Minibinder design against phenylacetate-coenzyme A ligase

Target, phenylacetate-coenzyme A ligase from a Candidatus Competibacteraceae bacterium (possibly a single domain): MLIVRGVNVFPTQVEEQIMRIAQLSGIYQIHLSREGHMDNVEVHCELQPNVSGQLSASELQQLMKELQHHIKTNVGISTQVKVFESFALPRTLTGKSRRVFDERPKQT

Starting binder, 83 residues: NNIIQVTILRKRNKFYVIYDGKRILVGSMKEKKKGKVSEKDEEKEEKVEFRLYRKAYKIAEKIEKKLRKKYGDNVVFLFQRIN

Predicted structure:
């Protein structure tokens, strides 16, 4: 469970919104950072192999806006989205797919 | 709206980020030793490779932020990896 701007967020809630978009493969990462007092959430997602290289800038932008909207509406957080070509997202060394990368300062 | 493609390229032992006709050297792995290749040596190579890819993705992120400041909302970024 992640806490973002006072909202409880489970990574599977984000995954569910990604899976609604046919052009995305379901491989993703959630990156958290903090600038000043604001949490920033960035969702990295991969294209399906069969659409790689076939989307226009307008189609990519529409896909990104659609995902942002789904996450805002159904998860309750504003996000940025980065789109990767198929197989472009990094993999972990252990074969486990790490999906959350939290770079926010730790509270002590 | 234009697509800006940011490509992470590995060529032999060197890692690059390519964007807008430019190429940035990220770093290099050690060349493979001749002969003996232990399981521990392979694990060490995998760790170095992983770190270089992570560094390349971070450089690609910095490039995206720089170009967004320059071009605003008129560009869409697409990230690619070539081995």
């Amino acid at each position: 469970m992640l806490i973002v701007r006072g909202v409880n967020v489970f990574p599977t809630q984000v995954e569910e919104q990604i899976m609604r978009i046919a052009q995305l493969s379901g491989i993703y990462q959630i990156h958290l950072s903090r600038e000043g007092h604001m949490d920033n959430v960035e969702v990295h997602c991969e294209l399906q192999p069969n659409v790689s290289g076939q989307l226009s800038a307008s189609e990519l932008q529409q896909l990104m806006k659609e995902l942002q909207h789904h996450i805002k509406t159904n998860v309750g957080i504003s996000t940025q989205v980065k789109v990767f070509e198929s197989f472009a997202l990094p993999r972990t060394l252990t074969g486990k797919s790490r999906r959350v990368f939290d770079e926010r300062p730790k509270q002590t | 709206n234009n697509i800006i493609q940011v490509t992470i390229l590995r060529k032999r032992n060197k890692f690059y980020v390519i964007y807008d006709g430019k190429r940035i050297l990220v770093g290099s792995m050690k060349e493979k030793k001749k002969g003996k290749v232990s399981e521990k040596d392979e694990e060490k190579e995998e760790k170095v490779e992983f770190r270089l890819y992570r560094k390349a993705y971070k450089i690609a992120e910095k490039i995206e932020k720089k170009l967004r400041k320059k071009y605003g909302d008129n560009v869409v970024f697409l990230f690619q990896r070539i081995n």

The target site centers on a strand running through K82, V83, F84 and E85. Around it lie a helix carrying L60 and Q61, strand residues E42 and H44, and a loop carrying A88, P90 and L93. The binder's fourth strand pairs with the target strand through backbone hydrogen bonds from F79, while its helix reaches the loop.

All structures and outcomes here are computed predictions, with no laboratory measurement behind them. Each round applies swaps to the incumbent, the best design so far, and they carry forward only if the variant replaces it. Swaps always name binder residues.

Round 1. F50L + F77Y + L78R + R81P gives a poorer predicted binder, with no reliable placement on the target. In the incumbent, L78 nestles among target L60, V83, F84 and E85, a largely nonpolar patch that probably suits arginine badly. Proline at 81 could also distort the strand near target A88, and F50L shrinks the side chain resting on target L93. The starting design stays.

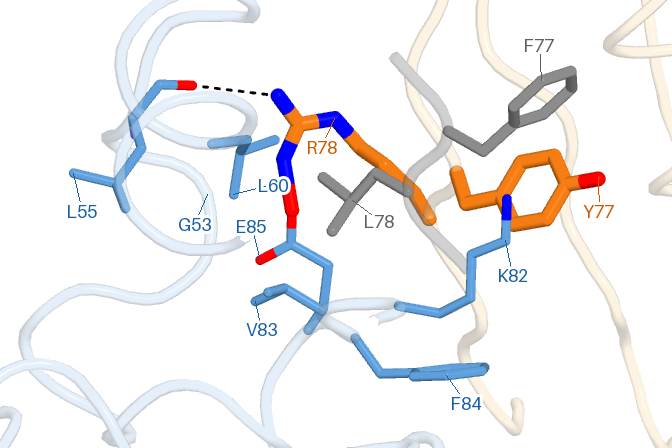
L78R and F77Y near target L60, V83, F84 and E85, with old side chains in gray, new ones in orange and target residues in blue. Here and below, any dashes link polar atoms that lie close in one sampled model; the text follows the consensus of the predictions, so the two can differ.

Round 2. E61K + Q80R leaves predicted affinity about the same. Binder E61 sits near the like charge of target E42, and lysine turns that into a salt bridge. R80 lies against target E85, as the glutamine does. The better charge match brings no clear gain, perhaps because water competes for these charged groups, and neither swap is kept.

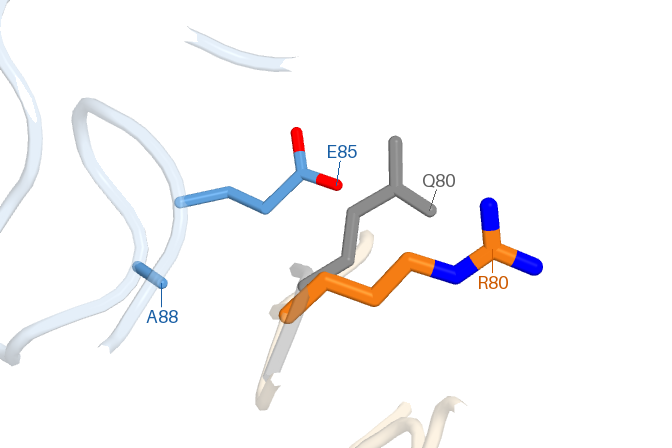
Q80R beside target E85 and A88.

Round 3. N1Q + E64K is predicted to diminish binding, and the variant cannot be positioned with confidence. Binder E64 lies near target E42 but forms a salt bridge with target K82, so lysine would ease one repulsion while creating another. Lengthening N1 may also upset its hydrogen bond to target Q61. Either could be responsible.

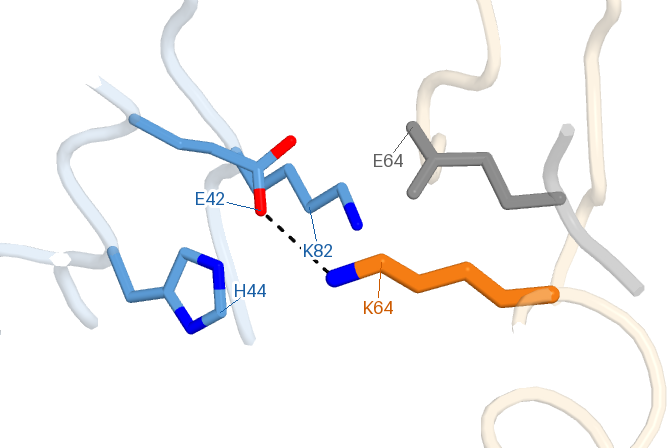
E64K among target E42, H44 and K82.

Round 4. With Y57R + V76A + L78V + R81Y, the design is expected to be a weaker binder. No dependable pose emerges, so only the old contacts offer clues. Y57 rests on target F84 and P90, V76 on target L60 and Q61, and R81 on target A88. Trimming both V76 and L78 plausibly leaves target L60 poorly covered, while arginine at 57 brings charge toward nonpolar rings.

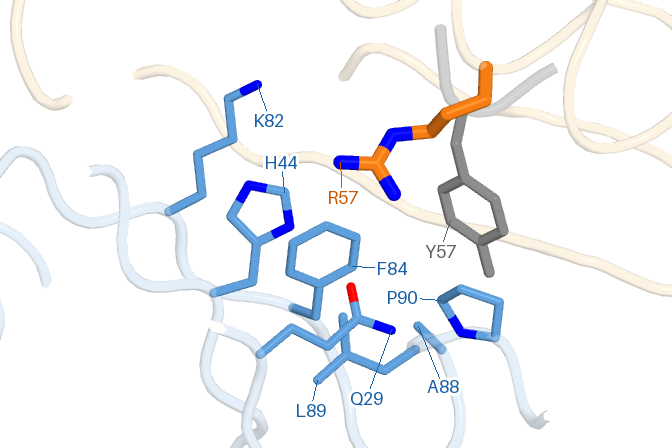
Y57R near target F84, A88 and P90, with the variant laid onto the earlier design's pose.

Round 5. Predicted affinity is lower for F50Y + L78N, whose position on the target is uncertain. Asparagine is close to leucine in size but offers a polar amide to target L60 and V83, and tyrosine adds a hydroxyl to the ring that meets target L93. Both likely make nonpolar contacts costlier to bury.

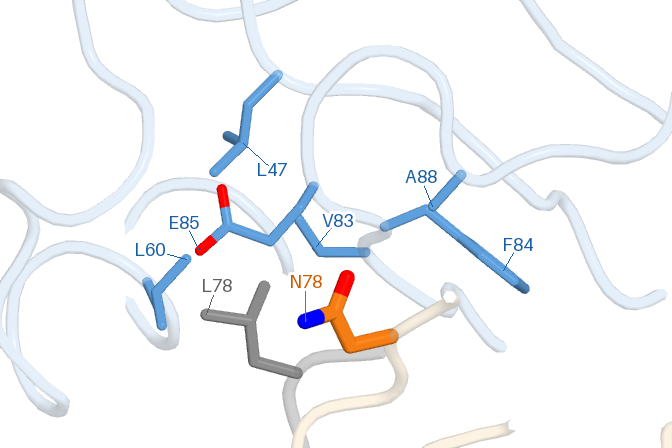
L78N near target L60, V83 and F84, with the variant overlaid on the earlier design's pose.

Round 6. Y57W + K58A + L78H + F79Y makes a poorer predicted binder, without a trustworthy pose. K58 only grazes target E103, but the other three positions are well engaged. Tryptophan may crowd target F84 and P90, histidine puts a polar ring in the L78 patch, and tyrosine enlarges F79 where it meets target K82 and F84. Their effects cannot be separated.

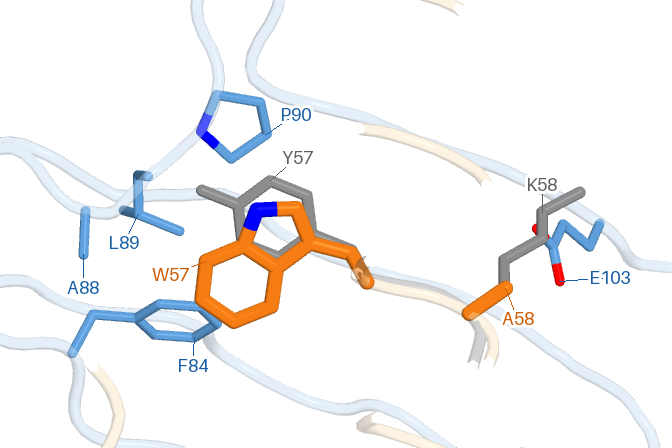
Y57W and K58A with target F84, P90 and E103, the variant superimposed on the earlier design's pose.

Round 7. I3L + K58A + E61K + L78M is expected to bind more weakly, and no convincing complex forms in the prediction. I3 lies against target S56, A57 and L60, and L78 shares that contact with L60. Both replacements stay hydrophobic, which suggests that shape matters along this helix, although the two charge changes could contribute.

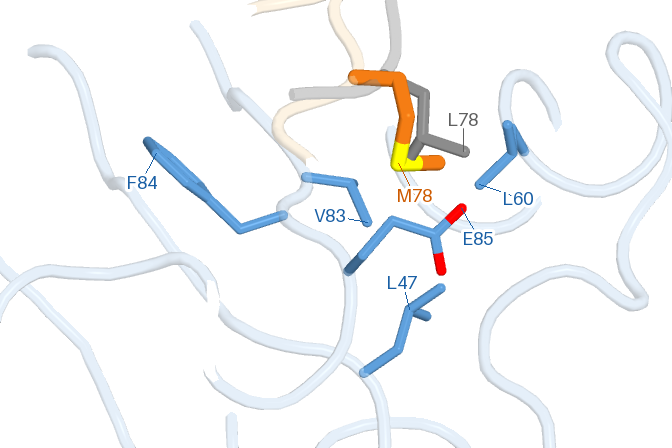
L78M among target L47, L60, V83 and F84.

Round 8. Q5L + I18V + V48I + R51K leaves predicted binding essentially unchanged. None of the four original residues has a steady target contact, and afterwards only L5 brushes target L60. The pose moves: binder I3 gains target S58 and Q61, while Y57 gains target H44 and loses its hydrogen bond to the target A88 backbone. These changes may cancel out, and the starting design remains the incumbent.

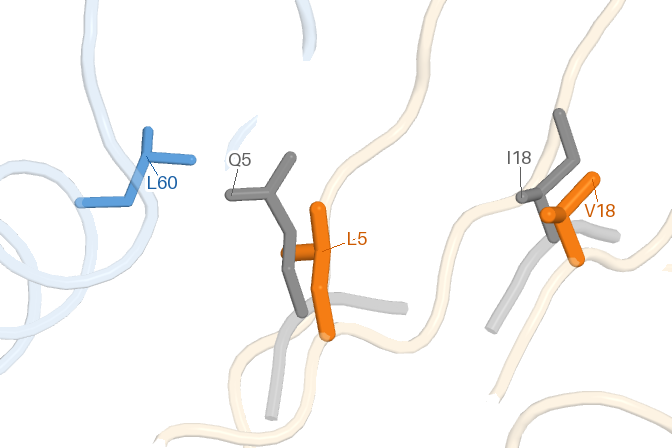
Q5L and I18V shown with target L60, the old binder laid onto the new pose.

Round 9. F50K + Y57R + V76A + L78V is a poorer predicted binder, with its docking left unresolved. It repeats three swaps from round 4 and puts lysine in place of the ring against target L93. Less nonpolar surface on the strand and more charge on the helix probably weaken both halves of the interface.

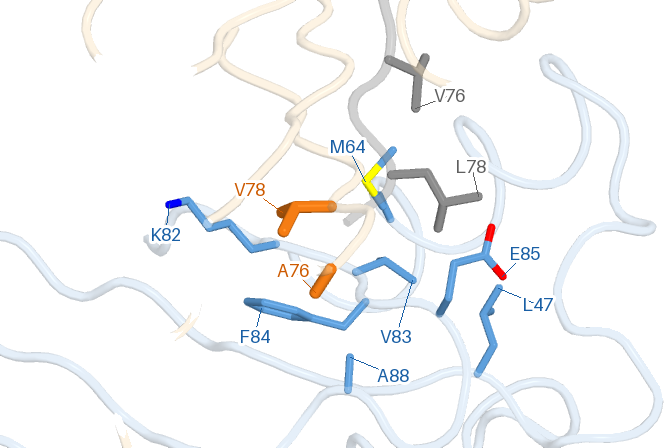
L78V and V76A near target L47, M64, V83 and F84.

Round 10. I4V + E39K + E42K + Y57L is predicted to boost binding greatly. Binder positions 4, 39 and 42 make no steady target contact before or after. Y57 gives up target F84, P90 and the hydrogen bond to A88, and the leucine instead settles against target H44 and K82. As the pose shifts, binder I3 reaches target S58 and Q61, and E46 reaches target T92.

A compact nonpolar side chain at 57 may let the helix seat better than tyrosine, arginine or tryptophan does. Y57L is not tested alone, however, and the two new lysines alter the binder's net charge considerably. All four swaps carry forward in the new incumbent.

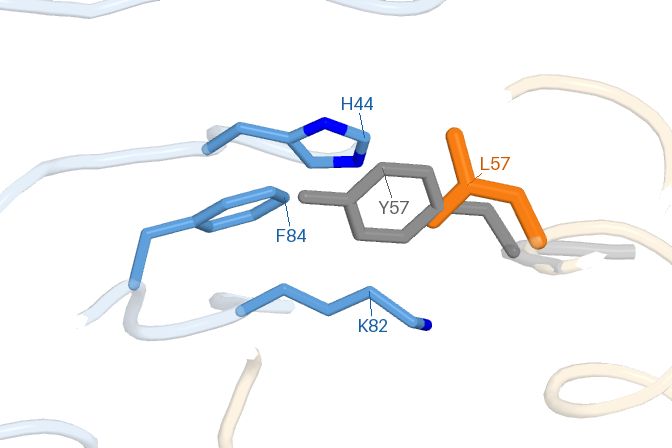
Y57L with target H44, K82 and F84, the old binder overlaid on the new pose.

Round 11. Predicted affinity is far lower with E49R + F50L + R68P + Q80R, and the pose becomes unreliable. In the new incumbent, E49 touches target P90, and F50 spans target L93 and F101, a reach that leucine may lack. R68 has only a marginal contact with target Q80, but proline there could break the binder's helix. The variant is dropped.

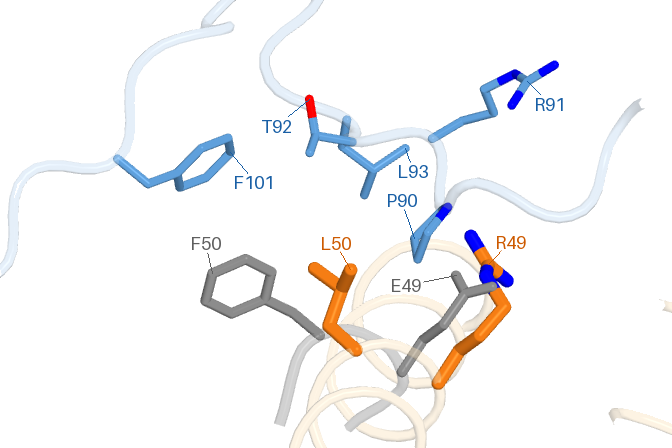
F50L and E49R near target P90, L93 and F101.

Round 12. R68S + F77W is expected to be a much weaker binder, with no well-supported placement. F77 now lies against target K82 and F84, where the larger tryptophan may not fit beside the paired strands. Serine removes little direct contact at 68, though it tends to favor a helix less than arginine does.

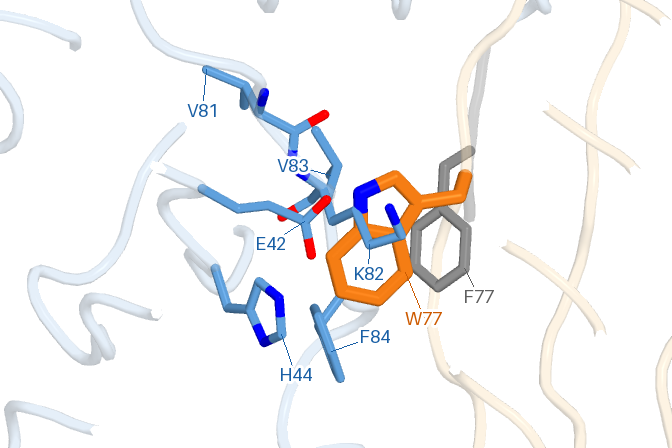
F77W near target K82, V83 and F84, with the variant laid onto the earlier design's pose.

Round 13. F77L + F79R is predicted to diminish binding sharply, leaving the binding mode undefined. Both rings contact target F84, and F79 also makes the backbone hydrogen bonds to target V83 and E85. Arginine could still form those bonds in principle, so the loss of aromatic packing, or the added charge near target K82, is the likelier cause.

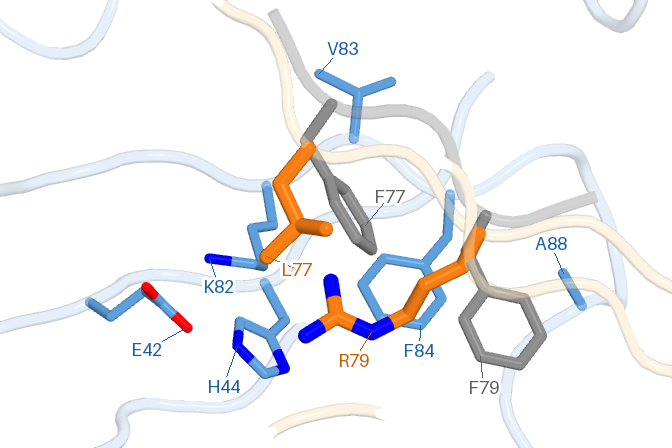
F79R and F77L near target K82, F84 and A88, with the variant superimposed on the earlier design's pose.

Round 14. K65E + R81P yields a far poorer predicted binder that cannot be placed reliably. K65 forms a salt bridge with target E35, which glutamate would turn into a repulsion. R81 rests on target A88, and proline would remove both its long side chain and a backbone NH from the strand. R81P also appears in round 1, but is isolated in neither round.

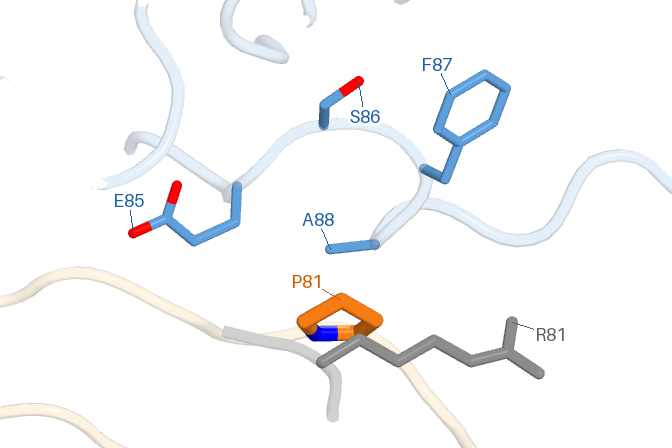
R81P beside target E85, F87 and A88.

Round 15. For E49M + F77L, predicted affinity is much lower and no credible pose is found. Methionine seems a reasonable partner for target P90, which E49 touches, so the contacts do not readily explain a penalty there. F77L, shared with round 13, takes a flat ring away from target K82 and F84 and is the more natural suspect, though unproven.

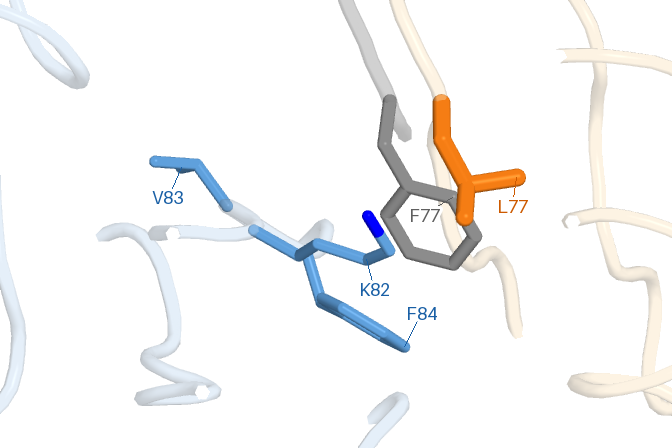
F77L next to target K82, V83 and F84.

Round 16. Y53F + L78M is expected to bind far more weakly, and its arrangement on the target is uncertain. Y53 hydrogen-bonds to target Q29 and H44 while lying among target F84, L89, P90 and L93. Phenylalanine keeps the ring but lacks the hydroxyl for those bonds. Flexible methionine may also fit target L60 and V83 less well than leucine, as in round 7.

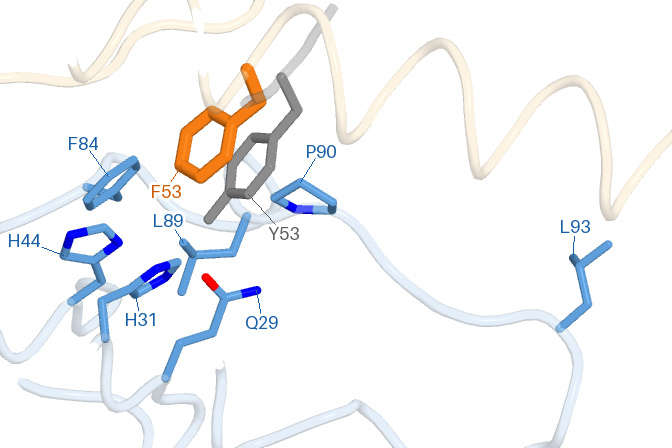
Y53F among target Q29, H44, F84, P90 and L93.

Round 17. N2M + Q80R gives a far better predicted binder. The local changes are modest: M2 just reaches target A57, and R80 lies against target E85 as Q80 does, with complementary charge but no salt bridge evident. Elsewhere, binder N1 regains a hydrogen bond to target Q61, E46 meets target T94 and F79 meets target K82. I3 loses target S58 and Q61, and Y53 loses target F84.

These contacts do not fully explain so large a gain. Q80R also belongs to the neutral round 2 and the unfavorable round 11, so credit stays with the pair. This variant becomes the incumbent.

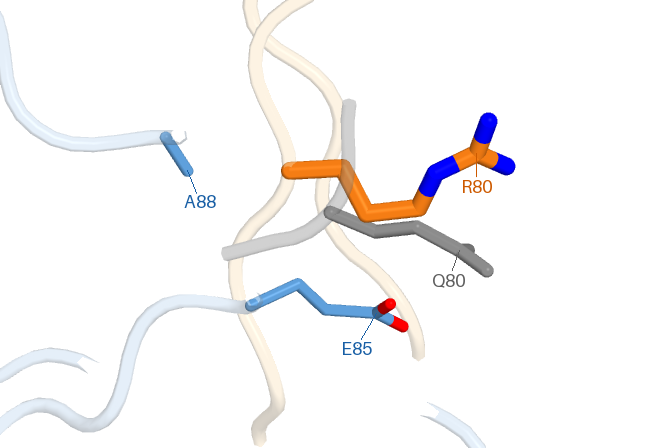
Q80R with target E85 and A88.

Round 18. F50I + D73N + F77Y + F79V makes predicted affinity far lower, although the binder still docks, in a shifted pose. I50 keeps target L93 but loses F101. V79 preserves the backbone pairing and its contact with target F84, but no longer packs against target K82 and V83. Y77 picks up target K82, and N73 and N74 hydrogen-bond to target Q61.

Meanwhile, the binder loses the N1 hydrogen bond, the E46 contact with target T94 and the salt bridge from K58 to target E103. Strand pairing and new polar contacts apparently cannot make up for these losses and the two missing rings. The incumbent stays.

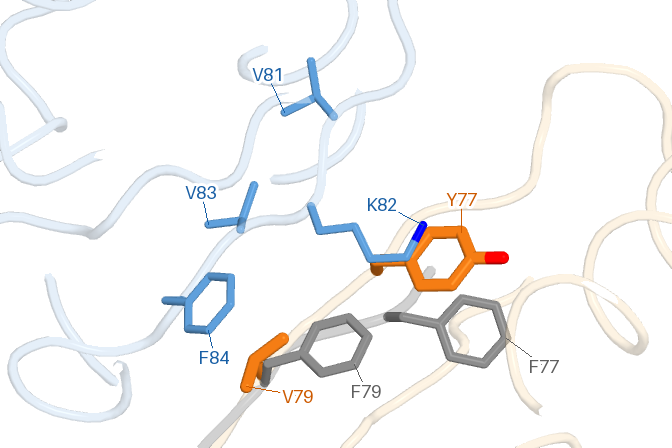
F79V and F77Y along target K82, V83 and F84.

The best design overall comes from round 17 and carries N2M + I4V + E39K + E42K + Y57L + Q80R. It is a far better predicted binder than the start, with a confidently modelled interface.

Final binder: NMIVQVTILRKRNKFYVIYDGKRILVGSMKEKKKGKVSKKDKEKEEKVEFRLYRKALKIAEKIEKKLRKKYGDNVVFLFRRIN

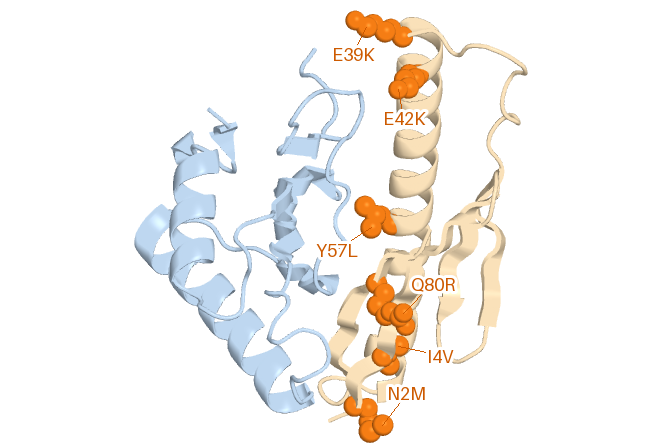
The whole final complex, with the target in pale blue, the binder in pale orange and side chains that differ from the start as orange spheres.

For this target, the predictions favor a binder strand paired with target V83 and E85 and backed by well-fitted nonpolar side chains. That means phenylalanine at binder 79 against target K82, V83 and F84, leucine at 78 against target L60 and V83, and valine at 76 and isoleucine at 3 along the target helix. Every variant that replaces F77, L78 or F79 fares worse, though always with other swaps present.

On the binder helix, the predictions favor phenylalanine at 50 to span target L93 and F101, tyrosine at 53 by target P90, and a compact leucine at 57 against target H44. Charged side chains complete the interface: binder E64 pairs with target K82, R54 and K58 pair with target E103, and R80 and R81 lie along target E85 and A88.

The predictions disfavor variants with polar or smaller residues at the nonpolar contacts, bulky replacements at 57 or 77, proline within the strand or helix, or charge reversals that break a salt bridge. Since every variant combines swaps, these are patterns across designs rather than effects established for single residues.